# Minibinder design against a Haliscomenobacter DUF3293 protein

The target is a DUF3293 domain-containing protein from Haliscomenobacter, possibly a single domain of it.

Target sequence: MDNSSIPIDERLLQAYLSSTYRVYQGTDECTDIFIGRKHPVLDQYLLEMGLQNWVFITAWNPRSQILSIEENITKQTRLLAEVHNTGLSYFPGEGIGTDEEWPPEQSLWVPGVSLAVAVDWGKRFEQNAVVWGELGGKAELVFCC

Starting minibinder: MSDDDDDDDDEELLEEMEEAFKAFVKLAKEILKKLKKNGEDDSKEARKLLRKILREFQFMRVEILKELN

This is the structural model for those sequences.
Amino acid sequence: MDNSSIPIDERLLQAYLSSTYRVYQGTDECTDIFIGRKHPVLDQYLLEMGLQNWVFITAWNPRSQILSIEENITKQTRLLAEVHNTGLSYFPGEGIGTDEEWPPEQSLWVPGVSLAVAVDWGKRFEQNAVVWGELGGKAELVFCC
Amino acid sequence: MSDDDDDDDDEELLEEMEEAFKAFVKLAKEILKKLKKNGEDDSKEARKLLRKILREFQFMRVEILKELN
């Protein structure tokens, strides 16, 4: 079977690159992650926890297909359960597209996870990519397909 | 000696919170539908309310689970 079914990768890539990945650290405290930038606030959290890496991940709208809110809650609940059961710390987040008409996608910021685990989560929850960062590095998009 | 079954209890709690979350979303949608029938057609404001409800419920779930760790 040819790959003619992948005609939207460029538009999807641009949507991911232009999005804001917001991490909430407290009631009125958030950090906005942007692909290709460093985030010293997140680096400080990693240092305080003695950790080296983080992932920003969602189960919302698998394969970028818009689902009902109820279906997305079901899928995000399964991701939350998986992350919680690792015993790692995690923080709520939102993936926010540039189109204000699109609802934010519920997400999790998870420090201390290996890249292999992060990619496996992305594959199992049918996500095209995760957002990944290393201590002192730039946030990058890592494809799971 | 008792086994560590806390993970199974957390899974059941997550499922109960999922059901509550969906019920709350359904209620919010029905309230918004009533507002449209009463001649209030501000779908932008309705979407803002729903987005706030979704965000606050996510925060609540995460906070509850963190207290259990």

All structures and effects on binding here are computational predictions, not measurements.

## The target's 100–104 loop

The first mutant, R51W with F59K, is predicted to bind better than the starting design. In the binder's second helix, R51 touches only target P104, whereas the tryptophan lies against W102, P103 and P104 and hydrogen-bonds to the E100 backbone. A broad ring plausibly suits this proline-rich loop. Binder K59 keeps the phenylalanine's contacts with target Y24 and P92, and R55 gains a salt bridge to target E94. The two substitutions share the credit, and this mutant becomes the template for further changes.

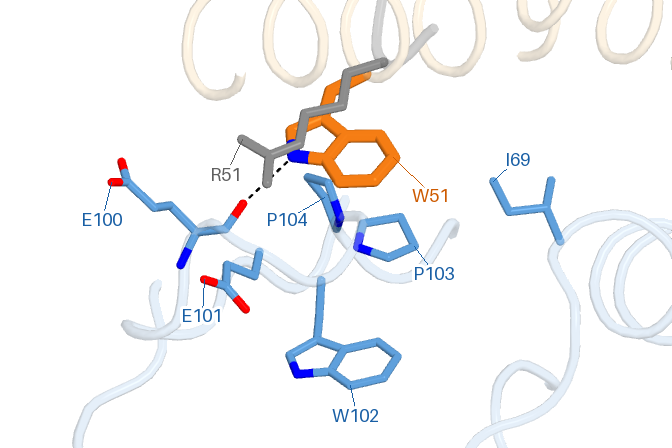
R51W beside target W102, P103 and P104, with the old side chain in gray, the new one in orange and target residues in blue. Each close-up shows one of several predicted models, with close polar atoms joined by dashes; only those that persist from model to model count as bonds in the text.

E11S with R47L is predicted to bind much worse than the template. Binder E11 only grazes target A81, but R47 touches E101 and hydrogen-bonds to the E100 backbone. Neither replacement makes a lasting contact, and binder W51 loses its hold on target E100 and W102. Leucine is probably a poor match for this acidic stretch.

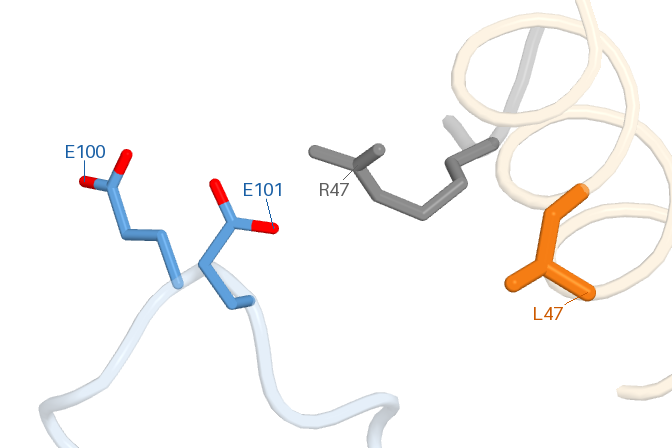
R47L with target E100 and E101.

The predicted effect of R47Y with L65G is strongly negative. Binder Y47 merely brushes target P103, and W51 again loses E100 and W102, suggesting that the arginine helps seat the loop. Farther along the helix, G65 makes a backbone hydrogen bond to target H84 but gives up the leucine's nonpolar contact with L80 and H84.

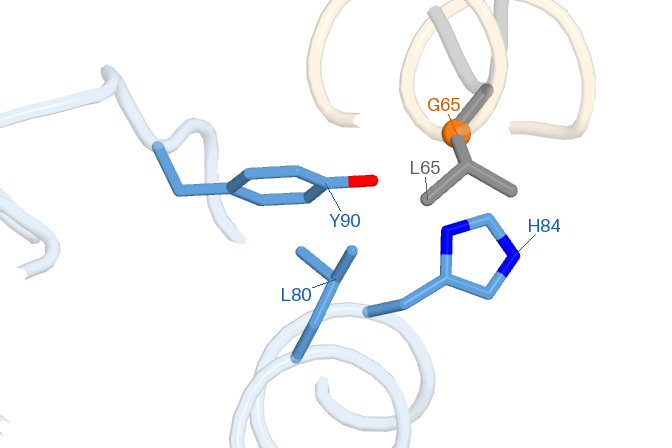
L65G with target L80, H84 and Y90.

## The center, around target P92 and Q106

Together, L14I, Q58M and L65V are predicted to be neutral, so the template stays. Binder Q58 touches target P92 and Q106 and hydrogen-bonds to the G93 backbone. Methionine trades that bond for broader contact, reaching Y24 and E94 too. Binder I14 keeps target A81 but loses L80, while V65 retains both of the leucine's partners.

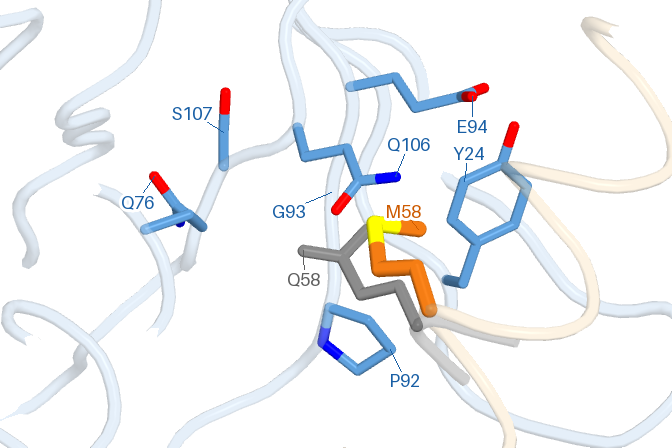
Q58M among target Y24, P92, G93, E94 and Q106.

The mutant carrying E18Y, K44Y and Q58Y is predicted to bind worse. Binder Y18 keeps the hydrogen bond to target T74 but shifts from T77 to I73. Y44 reduces a salt bridge with target E100 to a hydrogen bond. Y58 adds hydrogen bonds to target Q76 and the S107 backbone, yet binder L54 loses its backbone bond to Q106. The bulky ring may make its new contacts at its neighbors' expense.

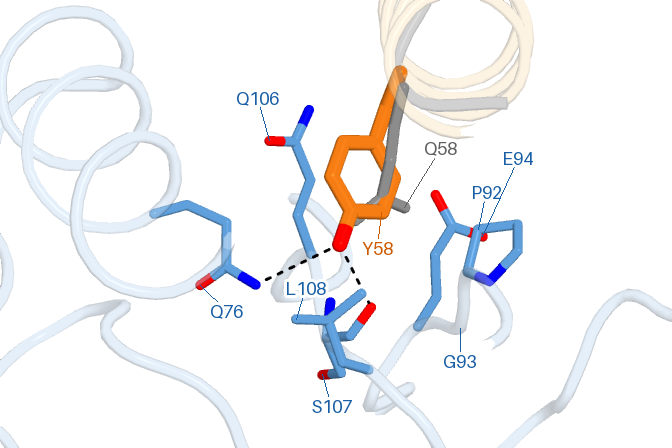
Q58Y with target Q76, P92, Q106 and S107.

E18M with L54W is predicted to be highly deleterious. Binder M18 still touches target T74 and T77 but no longer hydrogen-bonds to T74. Binder L54 rests against target I69 and bonds to Q106 through its backbone. Tryptophan reaches W60 and P103 as well but loses that bond, perhaps because it is too large to let the helix sit as before. Binder R55 also ends up near the like charge of target R22.

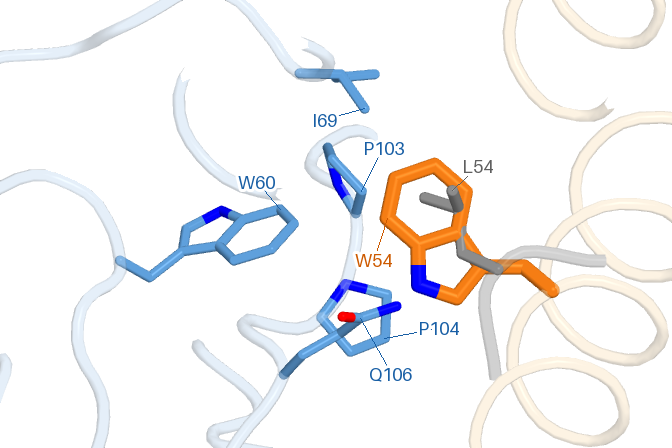
L54W with target W60, I69, P103 and Q106.

Predicted binding is also much worse with W51V, L54T and Q58L. Of the tryptophan's partners in the target loop, valine keeps only P104. Binder T54 preserves the backbone bond to target Q106 but no longer reaches I69, and L58 loses the hydrogen bond to G93. Reduced nonpolar coverage at 51 and 54 is a plausible cause, though the three substitutions cannot be separated.

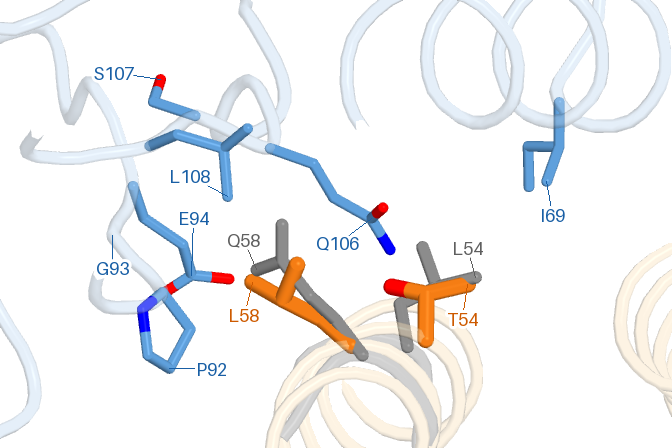
Q58L and L54T with target I69, P92, G93 and Q106.

F21N with L54K is predicted to be very harmful, and the binder shifts on the target. F21, in the binder's first helix, lies against target I73 and Q106. The smaller asparagine keeps I73 and hydrogen-bonds to Q106. Binder K54 leaves I69 and Q106 for a salt bridge with target E94. These polar contacts appear to be a poor exchange for the hydrophobic side chains at the center.

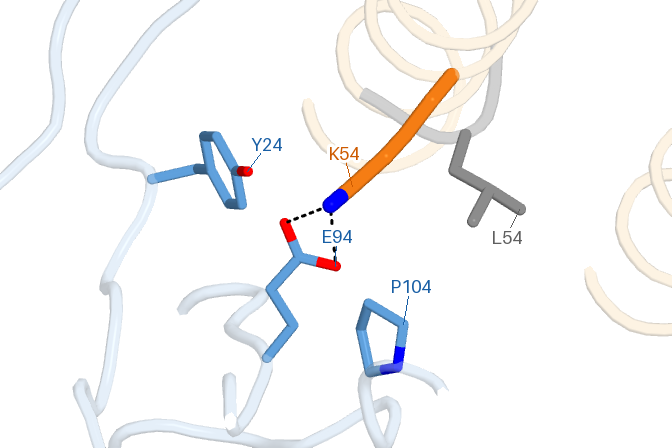
L54K with target Y24, E94 and P104, with the old binder overlaid on the new pose.

## The target helix and its flanking strands and loop

The combination of D7H, L14Q and E18Q has a negative predicted effect. Binder H7 loses the aspartate's marginal contact with target N85. Q14 only skims target A81, where leucine covers both L80 and A81, and Q18 moves its hydrogen bond from target T74 to T77. A polar amide at 14 probably suits that nonpolar patch poorly.

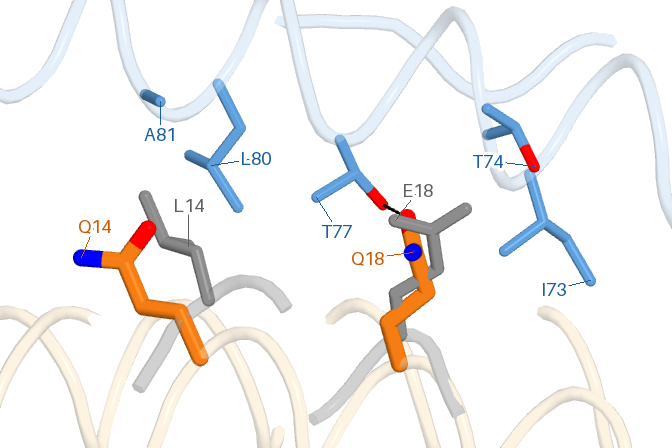
E18Q and L14Q along target T74, T77, L80 and A81.

With Q58P, L65V and K66Q, the design is predicted to bind far worse. Binder P58 keeps only target Q106, V65 loses L80, and Q66 preserves the lysine's hydrogen bond to the target Y90 backbone. Proline is the main suspect, since it lacks the backbone NH needed in the middle of a helix.

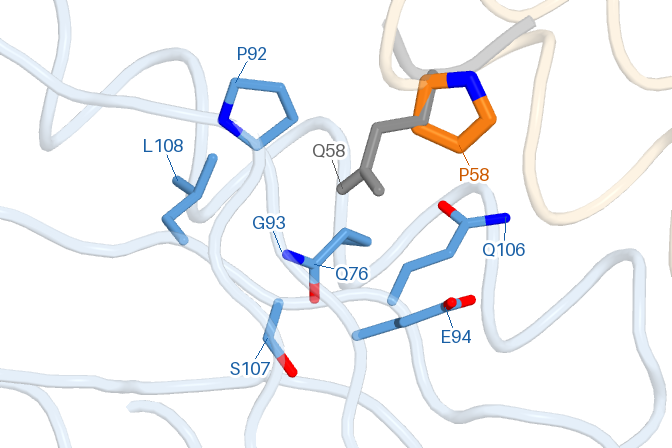
Q58P with target P92, G93 and Q106.

D10R, V25H and L54V together are predicted to be strongly deleterious. Binder R10 loses the aspartate's hydrogen bond to target H84. H25 stays against target I69 and adds a hydrogen bond to E70. V54 touches target W60 and Q106 but loses both I69 and the backbone bond. Like the other replacements at 54, valine fails to reproduce leucine's pairing of those two interactions.

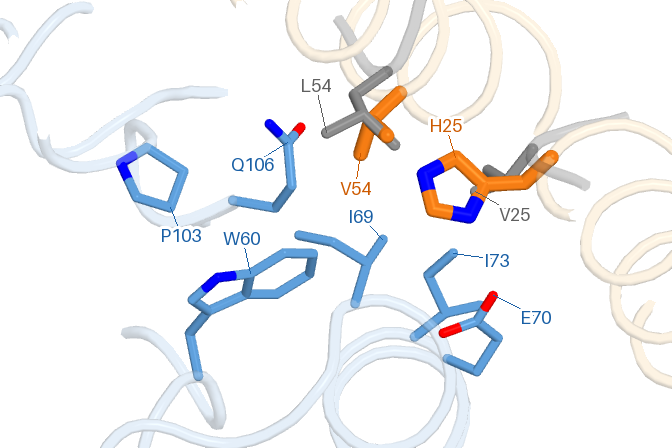
L54V and V25H with target W60, I69, E70 and Q106.

The E18I, V25Y and W51V mutant is predicted to bind much worse. Binder I18 keeps target T77 but loses T74 and its hydrogen bond, and Y25 finds no partner beyond the valine's I69. V51 again touches only target P104, consistent with this loop favoring a large ring.

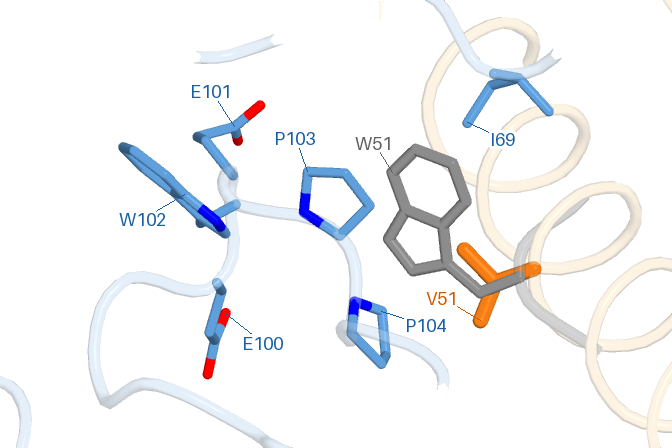
W51V beside target W102, P103 and P104.

S2P, L14I and Q58G are together predicted to be beneficial, and this mutant becomes the template. Binder position 2 has no stable target contact before or after, and I14 keeps target A81 while losing L80. G58 gives up target P92 and the G93 hydrogen bond, and hardly reaches Q106. Elsewhere, binder D10 and K66 gain contact with target H84 and Y90, respectively. The contacts do not readily explain the gain. Removing a side chain may let the helix settle more comfortably, but no mutant tests Q58G alone.

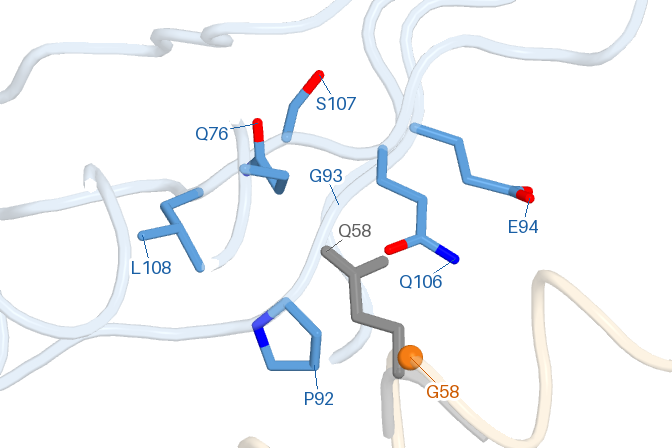
Q58G with target P92, G93 and Q106.

Against this new template, D7Q with L65V is predicted to be harmful. Binder Q7 loses a faint contact with target N85, while V65 still touches L80 and H84. The clearer losses are nearby, where binder D10 lets go of target H84 and I14 of A81. Valine was part of a neutral mutant on the earlier template, so any cost may depend on its surroundings.

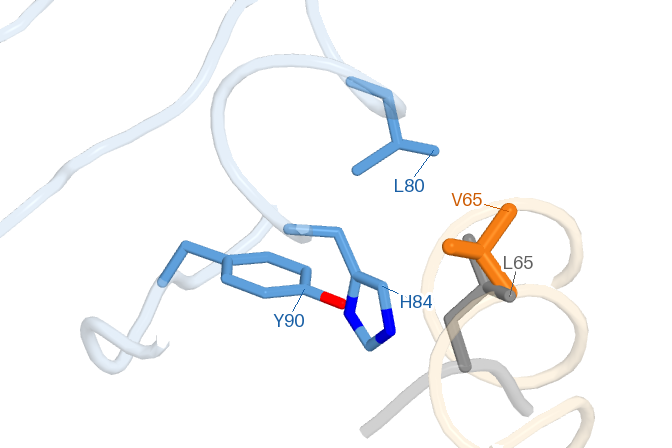
L65V with target L80, H84 and Y90.

For F21D, K22Y and W51H, the predicted effect is strongly negative, and the binder docks in a different pose. Binder D21 leaves target I73 and Q106 for L80 and Y90. Y22 has no lasting contact, whereas lysine touches target E70 and I73 and hydrogen-bonds to T74. H51 keeps target P103 and finds W60 and the P104 backbone, but loses W102. Changing several anchors at once probably leaves too little to hold the original pose.

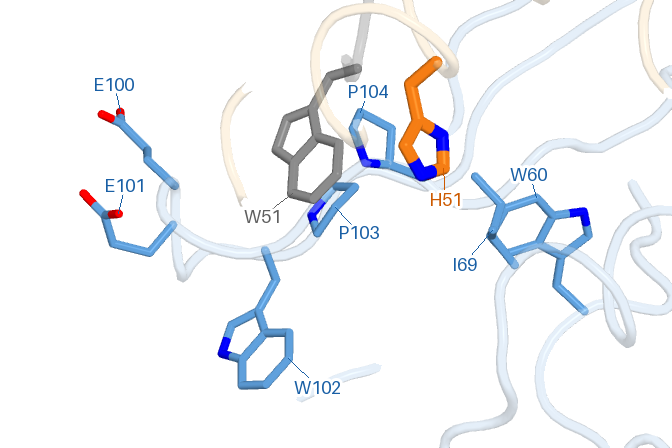
W51H with target W60, W102, P103 and P104.

K29M, R55K and L65I yield a mutant predicted to bind worse. Binder M29 exchanges a salt bridge with target E70 for nonpolar contact with I69. K55 keeps target Y24 and E94, and I65 keeps L80 and H84. Once more, binder D10 and I14 lose target H84 and A81, hinting that a β-branched residue at 65 disturbs this end of the current template.

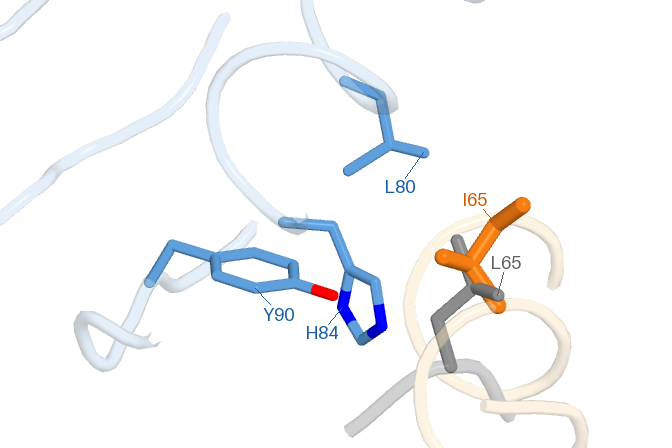
L65I with target L80, H84 and Y90.

E18I with L65V is likewise predicted to be deleterious. Binder I18 touches target T74 and T77 but cannot supply the glutamate's hydrogen bond. V65 keeps the leucine's partners, yet binder D10 again loses target H84, and F21 moves from I73 to T77. A new salt bridge from binder E15 to target R78 apparently does not compensate.

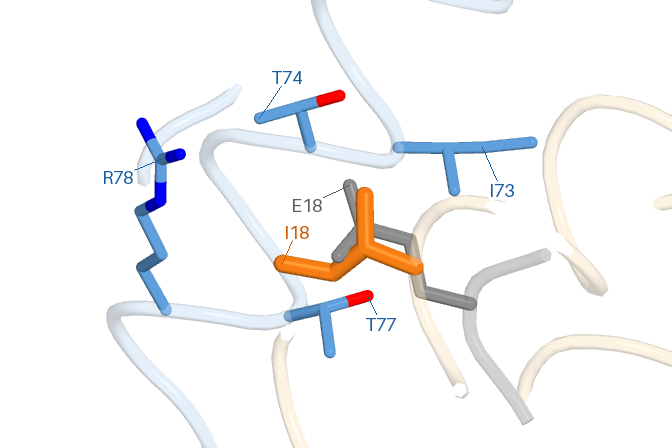
E18I with target I73, T74, T77 and R78.

## The complete interface

The best design carries S2P, L14I, R51W, Q58G and F59K. It is predicted to bind far better than the starting design, and its interface is modelled with confidence.

Final sequence: MPDDDDDDDDEELIEEMEEAFKAFVKLAKEILKKLKKNGEDDSKEARKLLWKILREFGKMRVEILKELN

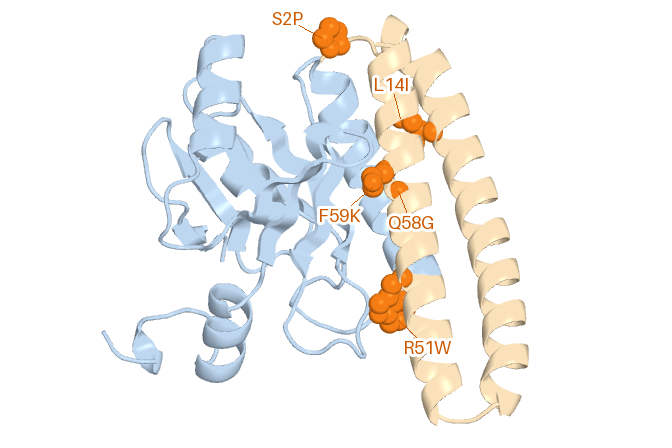
The final complex, with the target in pale blue, the binder in pale orange and the side chains that differ from the start as orange spheres.

Every mutant combines substitutions, so preferences at single positions are inferences. The predictions favor a hydrophobic center, with binder W51 across target W102 to P104, L54 against I69 with its backbone bonded to Q106, and F21 against I73 and Q106. Binder I14 and L65 extend the nonpolar contact to target A81, L80 and H84. Glycine is accepted at binder position 58, where extra contacts from larger side chains bring no predicted gain.

Around this center, the predictions favor keeping polar partners: binder D10 for target H84, E18 and K22 for T74, K29 for E70, K44 and R47 near the acidic loop, and R55 and K59 over Y24 and its neighbors. They disfavor shrinking W51, replacing L54, making positions 14 or 21 polar, removing the E18 carboxylate and putting proline at 58. On the final template, they also disfavor valine or isoleucine at 65.